# Refining a nanobody against a STAS/SEC14 domain-containing protein

The starting design is a 126-residue nanobody that sits against loops and helices of its target, a STAS/SEC14 domain-containing protein from Aquaspirillaceae.

Target sequence: MISIQHRPYGLDVALFGTFTVDDFRAFETAVLAHAGQEGGVNVLLNLTGLLDFTVDMVLEELRFIREHQQDFGRVAIVSPEGWVSLAAHIAGLLSHTNSEYFDTPEDALTWVSGQ

Starting nanobody: QVQLVESGGGLVQAGGSLRLSCAASGRTFSIFAMGWFRQAQGKEREFVATIIWSTGFTYYTNSVKGRFTISRDDATNTVYLQMNSLKPEDTAIYYCAAIDPSRYTIRQMIKAMEYWGQGTQVTVSS

Predicted structure:
């Protein structure tokens, strides 16, 4: 499941329960709604509620990130210990973007909002 | 129809390293997830690491994070497990496994592995 809120800095995204391909398409739509924004859209991605995800979602994630690297601004990732592999996968695909890992949502918010 | 053959096991001192190999044959493996599992004497078989071949996505059990690395070689259809900083509690028979993951979540595919190798012994002396 996914929660997406629009903030002054960009997208406030939380993943929880099982993250599916349909949930990823909602995220994809939100990112594309910021198409043409200079510097791309900033994203706070909170994974602390994430329990599992579908394999087909991993495939769609890879395709989207490869095609849309230029559409992302700062990407702050709050990753629980259990999902370090997903966070590392995202970071590897965004190696040419400005992304950073955080233990807490508070630190992620400070960084992604420019301060 | 799918054959998995492990190699690279052996005896090593604590703090040492080993690299396990799993050669896969019999099918196109680009659609598979591959994994390593282990079974210590008197214990149930446990998950160690997995890789989704097509994406390079990896997932590890907590006790091996930062010490073990799973990887693949497309040219040889081989999956590796690089094991560093080995501990006596890593002593086990290590098994390679495979599944078509397309209908599963990550946790489901780990529990549903379909194809298995014969295993290779890893012994870590203190």
């Amino acid at each position: 499941m996914i929660s997406i809120q629009h903030r002054p800095y960009g997208l406030d995204v939380a993943l929880f329960g099982t993250f599916t391909v349909d949930d990823f398409r909602a995220f994809e739509t939100a990112v594309l709604a910021h198409a043409g924004q200079e510097g791309g859209v900033n994203v706070l991605l909170n994974l602390t509620g994430l329990l599992d995800f579908t394999v087909d979602m991993v495939l769609e994630e890879l395709r989207f990130i490869r095609e849309h690297q230029q559409d992302f601004g700062r990407v702050a990732i709050v990753s629980p210990e259990g999902w370090v592999s997903l966070a590392a996968h995202i970071a590897g695909l965004l190696s040419h973007t400005n992304s950073e890992y955080f233990d807490t949502p508070e630190d992620a918010l400070t960084w992604v909002s420019g301060q | 129809q799918v054959q998995l053959v492990e190699s690279g096991g052996g005896l090593v001192q604590a703090g040492g390293s080993l690299r396990l190999s799993c050669a896969a044959s019999g099918r196109t493996f680009s659609i598979f997830a591959m994994g390593w599992f282990r079974q210590a004497q008197g214990k149930e078989r446990e998950f160690v690491a997995t890789i989704i071949w097509s994406t390079g996505f990896t997932y590890y059990t907590n006790s091996v994070k930062g010490r073990f690395t799973i990887s693949r070689d497309d040219a040889t259809n081989t999956v590796y497990l690089q094991m560093n900083s080995l501990k006596p509690e890593d002593t086990a028979i290590y098994y390679c496994a495979a599944i078509d993951p397309s209908r599963y979540t990550i946790r489901q595919m780990i529990k549903a592995m379909e194809y298995w190798g014969q295993g290779t012994q890893v012994t870590v002396s203190s």

The binder's CDR3 runs along target residues Leu51 to Val55, hydrogen bonding largely through backbone atoms. Its CDR2 covers a mostly hydrophobic surface that includes target Phe53, Leu59, Leu62, Trp83, Leu86 and His89. Numbering is sequential along each chain, not by an antibody scheme. All structures and binding outcomes here are computed predictions, not assay results.

Each step mutates the baseline, meaning the best design so far.

## Step 1: Phe29Ser and Thr55Val

Binder Phe29 in CDR1 has no steady target contact, while Thr55 in CDR2 rests on target Leu59 and Leu62. The double mutant is predicted to bind about as well as the baseline, which stays. Valine keeps threonine's contacts, as suits its similar shape. Ser29 finds no partner, and binder Ile31 reaches target Leu59.

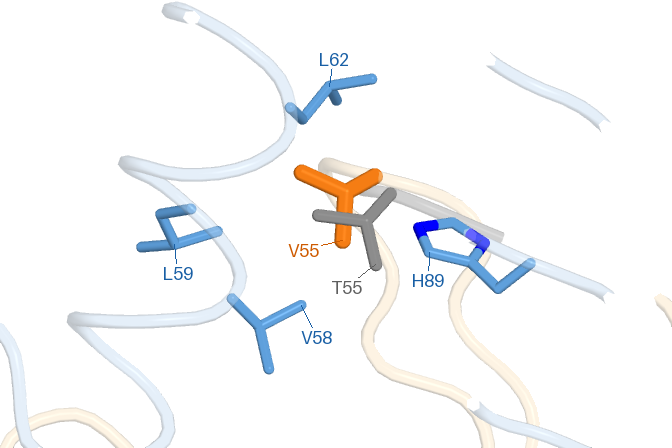
Thr55Val, with the old side chain gray, the new one orange, and target Val58, Leu59, Leu62 and His89 blue. Dashes in these pictures mark polar contacts in a single prediction; the text follows the consensus of the predictions, so the two can differ.

## Step 2: Phe57Arg

Binder Phe57 in CDR2 lies against target Phe53, Val58, Leu86 and His89. The computed verdict on arginine is strongly destabilizing for binding, and it is dropped. No reliable binding arrangement emerges. A charged side chain probably cannot replace a ring in such hydrophobic surroundings.

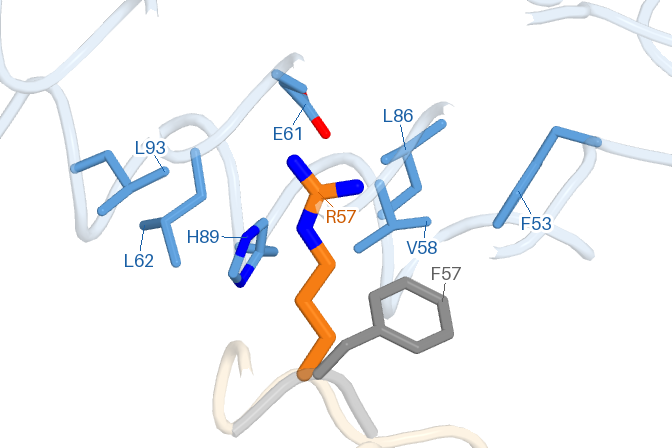
Phe57Arg laid onto the earlier pose, near target Phe53, Val58, Leu86 and His89.

## Step 3: Thr55Trp

Binder Thr55, touching target Leu59 and Leu62, becomes tryptophan. This probably makes no difference to predicted binding, and threonine stays. The larger residue adds target Val58, Leu86 and His89, but binder Phe57 shifts away from Val58 and His89, so gains and losses may cancel.

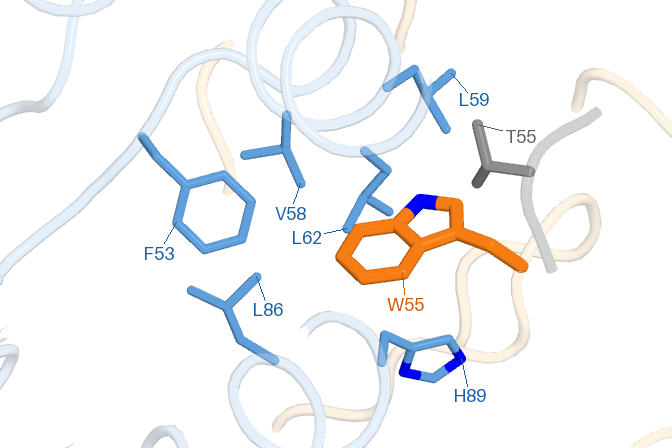
Thr55Trp among target Val58, Leu59, Leu62, Leu86 and His89.

## Step 4: Thr55Val, Ser102Thr and Arg107His

Binder Thr55 touches target Leu59 and Leu62. In CDR3, Ser102 has no steady contact, while Arg107 lies against target Asp52 and Trp83 and hydrogen bonds to the Leu51 backbone. Together, the mutations are expected to make binding tighter, and all three enter the baseline.

His107 keeps arginine's packing and its backbone bond to target Asp52, and trades the Leu51 bond for a side-chain bond to Asp52. The other two positions keep their contact patterns. Histidine pairing with the carboxylate is a plausible explanation, but no variant isolates it.

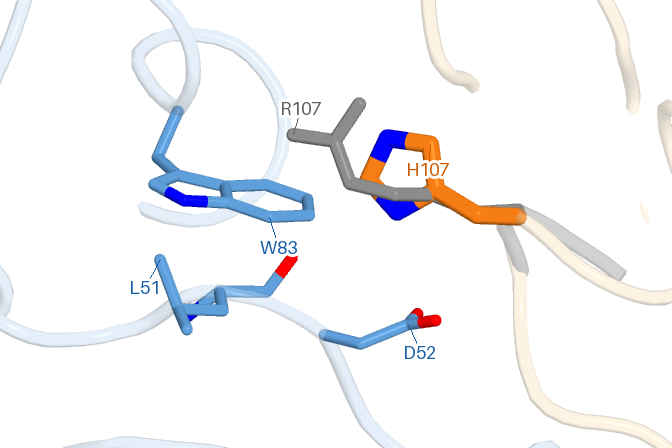
Arg107His beside target Leu51, Asp52 and Trp83.

## Step 5: Pro101Lys

Binder Pro101 in CDR3 touches target Val55. With lysine, the model expects binding to hold, and proline stays. Lys101 has no steady contact, but binder Phe32 now meets target Val55, perhaps compensating.

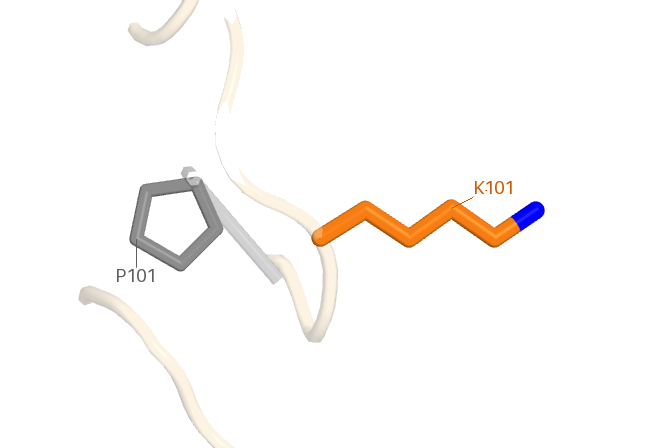
Pro101Lys, with the old binder laid onto the new pose and no target residue close enough to draw.

## Step 6: Phe57Ile, Thr58Tyr and Thr105His

Binder Phe57 contacts target Phe53, Leu86 and His89, and the neighboring Thr58 backbone bonds to target Ser85. In CDR3, Thr105 hydrogen bonds to target Asp52 and touches Phe53 and Thr54. The triple mutant is predicted to bind far worse than the baseline and is discarded. It has no dependable pose. Losing the ring or the Asp52 bond could matter, but the effects cannot be separated.

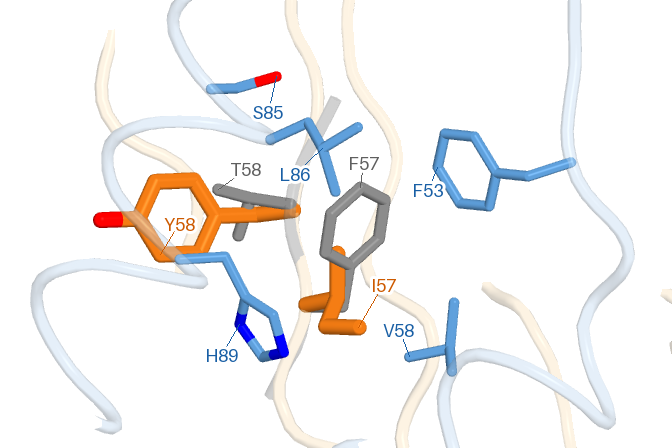
Phe57Ile and Thr58Tyr laid onto the earlier pose, near target Phe53, Ser85, Leu86 and His89.

## Step 7: Ile106Phe

Binder Ile106 in CDR3 presses on target Phe53, while its backbone bonds to Asp52 and Phe53. Phenylalanine is computed to be strongly stabilizing for binding and joins the baseline. It preserves those contacts and also reaches target Trp83. The ring probably fills the space by the two target aromatics better than isoleucine does.

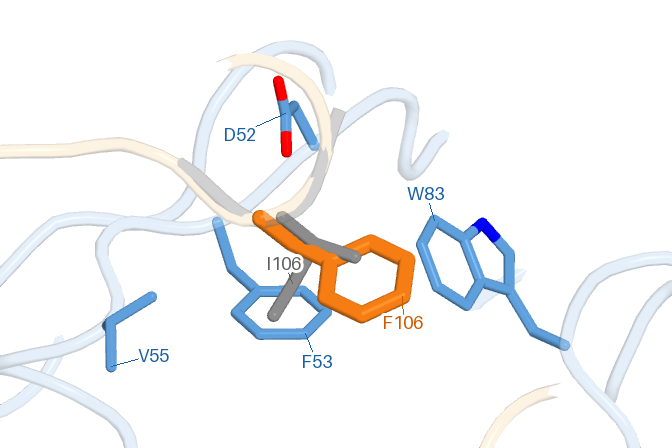
Ile106Phe with target Asp52, Phe53, Val55 and Trp83.

## Step 8: Phe57Trp and Thr58Asn

Binder Phe57 sits on target Phe53, Leu86 and His89, while binder Thr58 now only grazes target Ser85. The pair probably impairs binding, by the model's account, and is not kept. Both new residues retain the old partners, but binder Tyr59 loses its packing against target Trp83. The bulkier ring may displace the loop, though asparagine could also contribute.

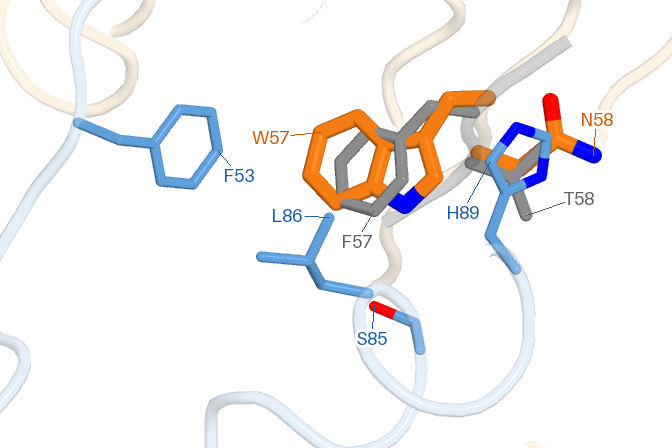
Phe57Trp and Thr58Asn with target Phe53, Ser85, Leu86 and His89.

## Step 9: Phe106Val

Binder Phe106 contacts target Phe53 and Trp83. Valine is expected to make binding much weaker, so phenylalanine stays. The model cannot place this variant with confidence. Valine is hydrophobic but probably too short to reach both rings.

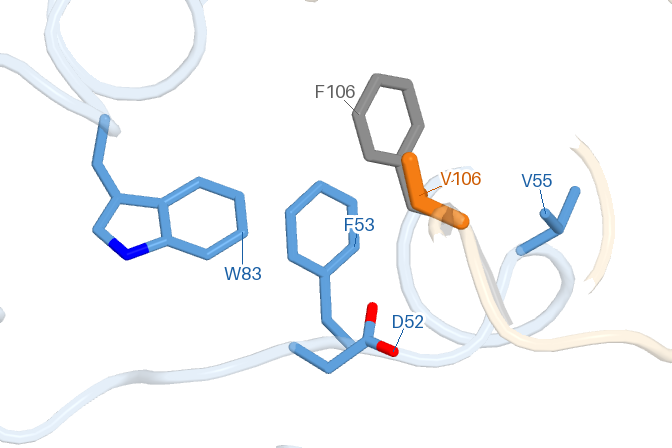
Phe106Val with target Asp52, Phe53, Val55 and Trp83.

## Step 10: Phe106Trp

The same binder residue, against target Phe53 and Trp83, becomes tryptophan. The model expects binding to fall sharply, and the baseline stands. Trp106 keeps the local contacts, but binder Phe57 loses target Phe53, and binder Tyr59 loses target Gly82 and Trp83. The larger ring seems to fit only at CDR2's expense.

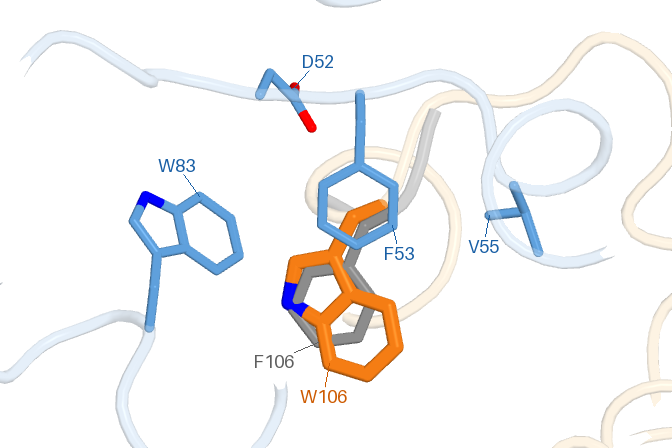
Phe106Trp with target Asp52, Phe53, Val55 and Trp83.

## Step 11: Trp53Leu and Ser54Ala

In the binder's CDR2, Trp53 has no steady target contact, and Ser54 just brushes target Leu59. The binder bearing both mutations is predicted to stick better and becomes the baseline. Leu53 remains uninvolved, Ala54 lightly touches target Leu59 and Leu62, and binder Tyr59 loosens from target Gly82 and Trp83. Alanine may suit the leucines better than serine, but the contacts do not clearly explain the gain or assign it to either mutation.

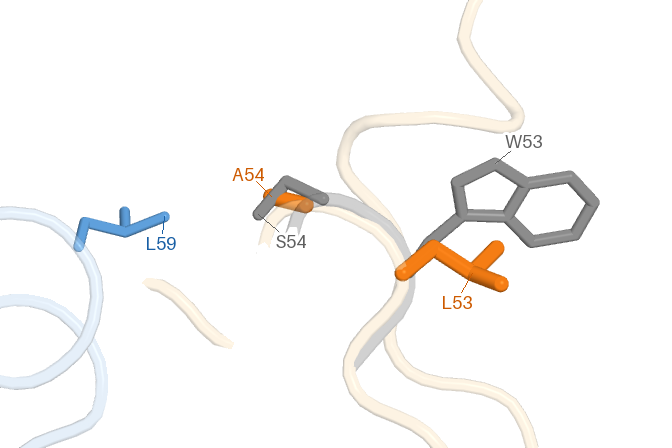
Ser54Ala and Trp53Leu with target Leu59.

## Step 12: Tyr59Asp and Tyr104Gln

Binder Tyr59 in CDR2 skims target Gly82, Trp83 and Ser85, while Tyr104 in CDR3 bonds backbone to backbone with target Val55. The predicted verdict is strongly destabilizing for binding, and both tyrosines stay. Asp59 gains a hydrogen bond to target Ser85, and Gln104 keeps the backbone bond. Packing rearranges around target Val55, where binder Phe32 and Met109 replace Ile52 and Pro101. Either mutation could be responsible.

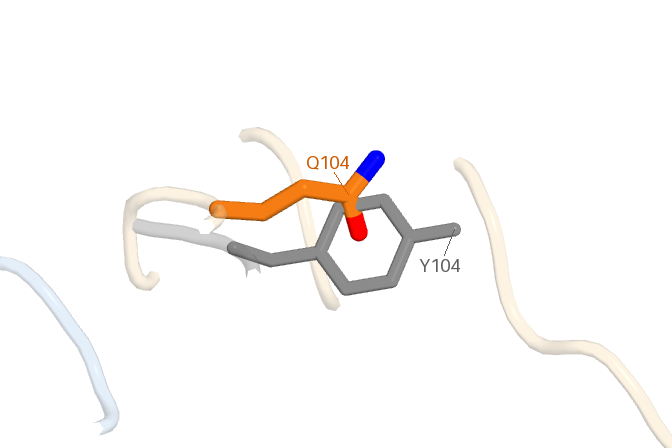
Tyr104Gln, with no target residue close enough to draw.

## Step 13: Arg103Asp

Binder Arg103 in CDR3 has no lasting target contact. Reversing its charge probably leaves predicted binding unchanged, and arginine stays. Aspartate also finds no partner, suggesting that charge matters little here.

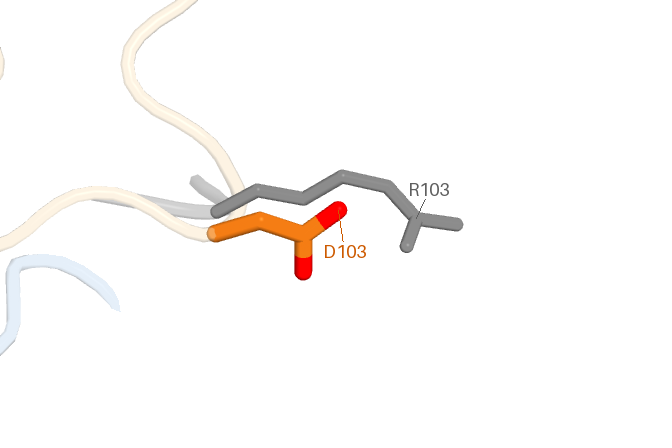
Arg103Asp, with no target residue close enough to draw.

## Step 14: Tyr104Arg

Binder Tyr104 meets target Val55 through a backbone hydrogen bond. Introducing arginine should make modelled binding much weaker, and it is dropped. The bond survives, although binder Thr105 loses contact with target Phe53. That hardly explains so large an effect; tyrosine may help shape CDR3.

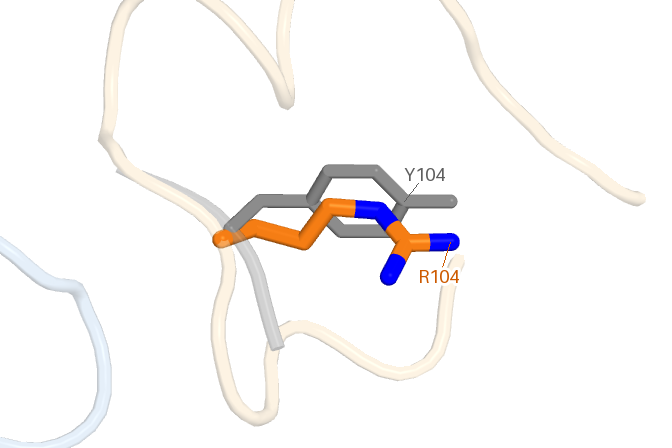
Tyr104Arg, with no target residue close enough to draw.

## Step 15: Phe106Ala

Binder Phe106, resting on target Phe53 and Trp83, becomes alanine. The model expects binding to fall steeply, and phenylalanine stays. No reliable pose is found, presumably because a methyl group leaves the space by those rings empty.

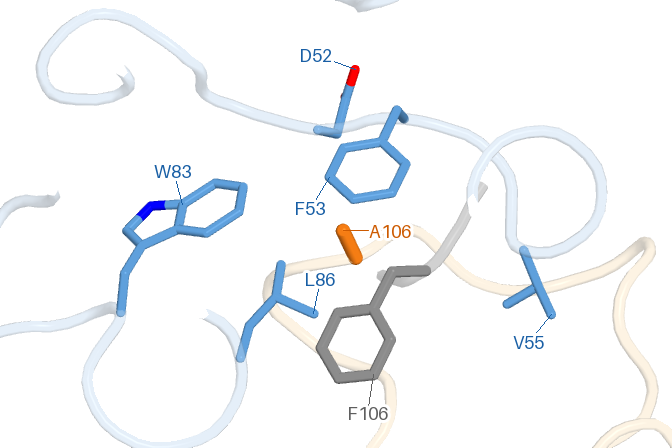
Phe106Ala with target Asp52, Phe53, Val55, Trp83 and Leu86.

## Step 16: Thr102Ile and Phe106Glu

Binder Thr102 grazes target Asp56 and Leu59, while binder Phe106 contacts target Phe53 and Trp83. The double mutant is predicted to bind far worse than the baseline and is discarded. Its placement is uncertain. A carboxylate against aromatic rings is a likely cause, though Ile102 is not tested alone.

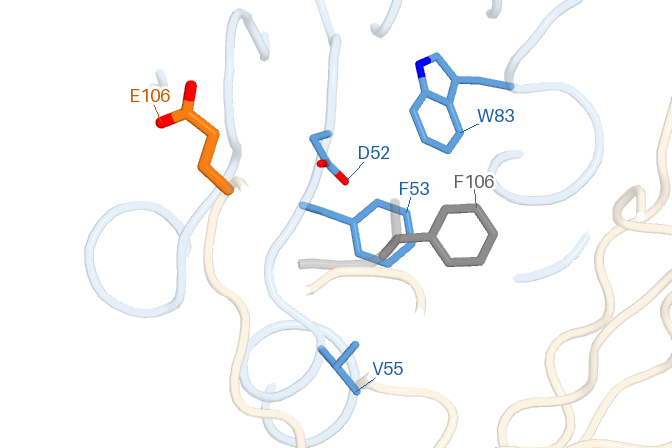
Phe106Glu laid onto the earlier pose, near target Asp52, Phe53, Val55 and Trp83.

## Step 17: Val55Leu

The binder's Val55 now touches target Val58, Leu59, Leu62 and His89. Leucine is computed to be strongly destabilizing for binding, so valine stays. Leu55 loses target His89, and binder Phe57 loses target Ser85. Size alone is a poor explanation, since the starting design tolerates tryptophan here. Leucine's shape may fit badly in this altered loop.

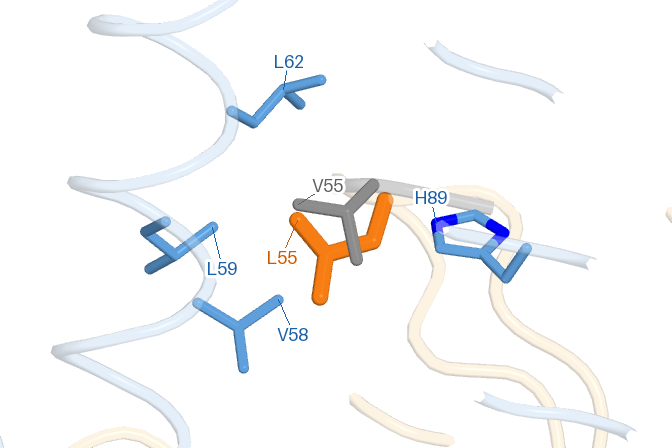
Binder Val55Leu with target Val58, Leu59, Leu62 and His89.

## Step 18: Thr105Lys

Binder Thr105 hydrogen bonds to target Asp52 and nestles against Asp52 and Phe53. Lysine probably impairs predicted binding severely and is not kept. It forms no salt bridge with Asp52, touching target Thr18 instead, and binder Phe106 loses target Trp83. A short hydroxyl side chain apparently suits this carboxylate better than a long, positive one.

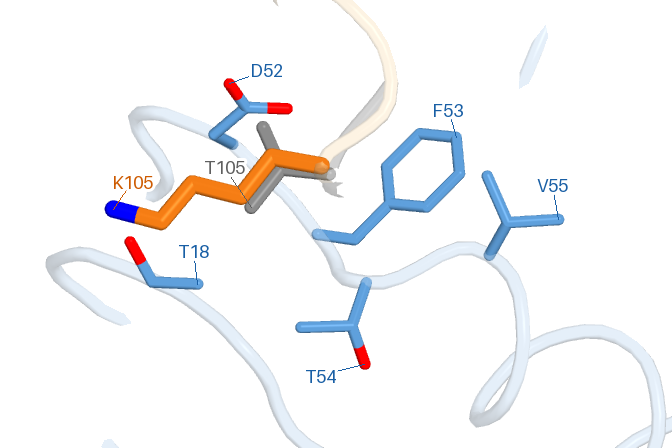
Thr105Lys with target Thr18, Asp52, Phe53, Thr54 and Val55.

## The final design and what the target favors

The best design comes from step 11 and is predicted to bind far better than the start, with a confidently modelled interface. It carries Trp53Leu, Ser54Ala, Thr55Val, Ser102Thr, Ile106Phe and Arg107His.

Final nanobody: QVQLVESGGGLVQAGGSLRLSCAASGRTFSIFAMGWFRQAQGKEREFVATIILAVGFTYYTNSVKGRFTISRDDATNTVYLQMNSLKPEDTAIYYCAAIDPTRYTFHQMIKAMEYWGQGTQVTVSS

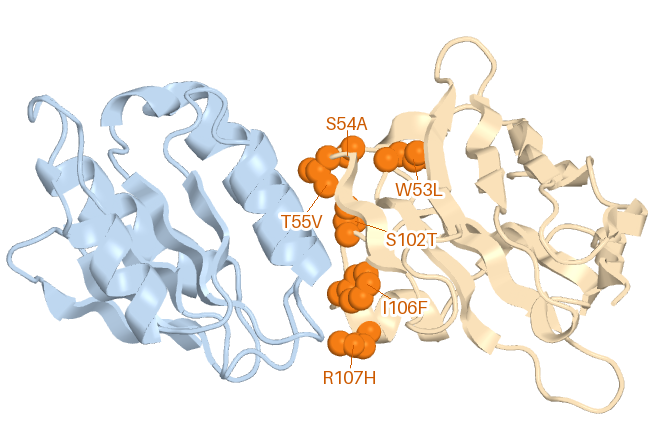
The final complex, with the target pale blue, the binder pale orange and the mutated side chains as orange spheres.

The predictions favor a CDR3 whose backbone bonds to target Asp52, Phe53 and Val55. The clearest preference is phenylalanine at binder position 106, against target Phe53 and Trp83; smaller and larger side chains both fare much worse. Flanking it, binder Thr105 and His107 offer compact hydrogen-bonding groups to target Asp52, although histidine is tested only in combination. Binder Tyr104 appears worth keeping despite contacting only through its backbone.

In CDR2, the predictions favor Phe57 against target Phe53, Leu86 and His89, and valine over leucine at binder position 55, against target Leu59 and Leu62. Binder Leu53 and Ala54 help as a pair, while positions 101 and 103 tolerate the changes tried. The predictions argue against charge at the aromatic positions 57, 104 and 106, lysine at 105, and extra bulk where a hydrophobic side chain already fits.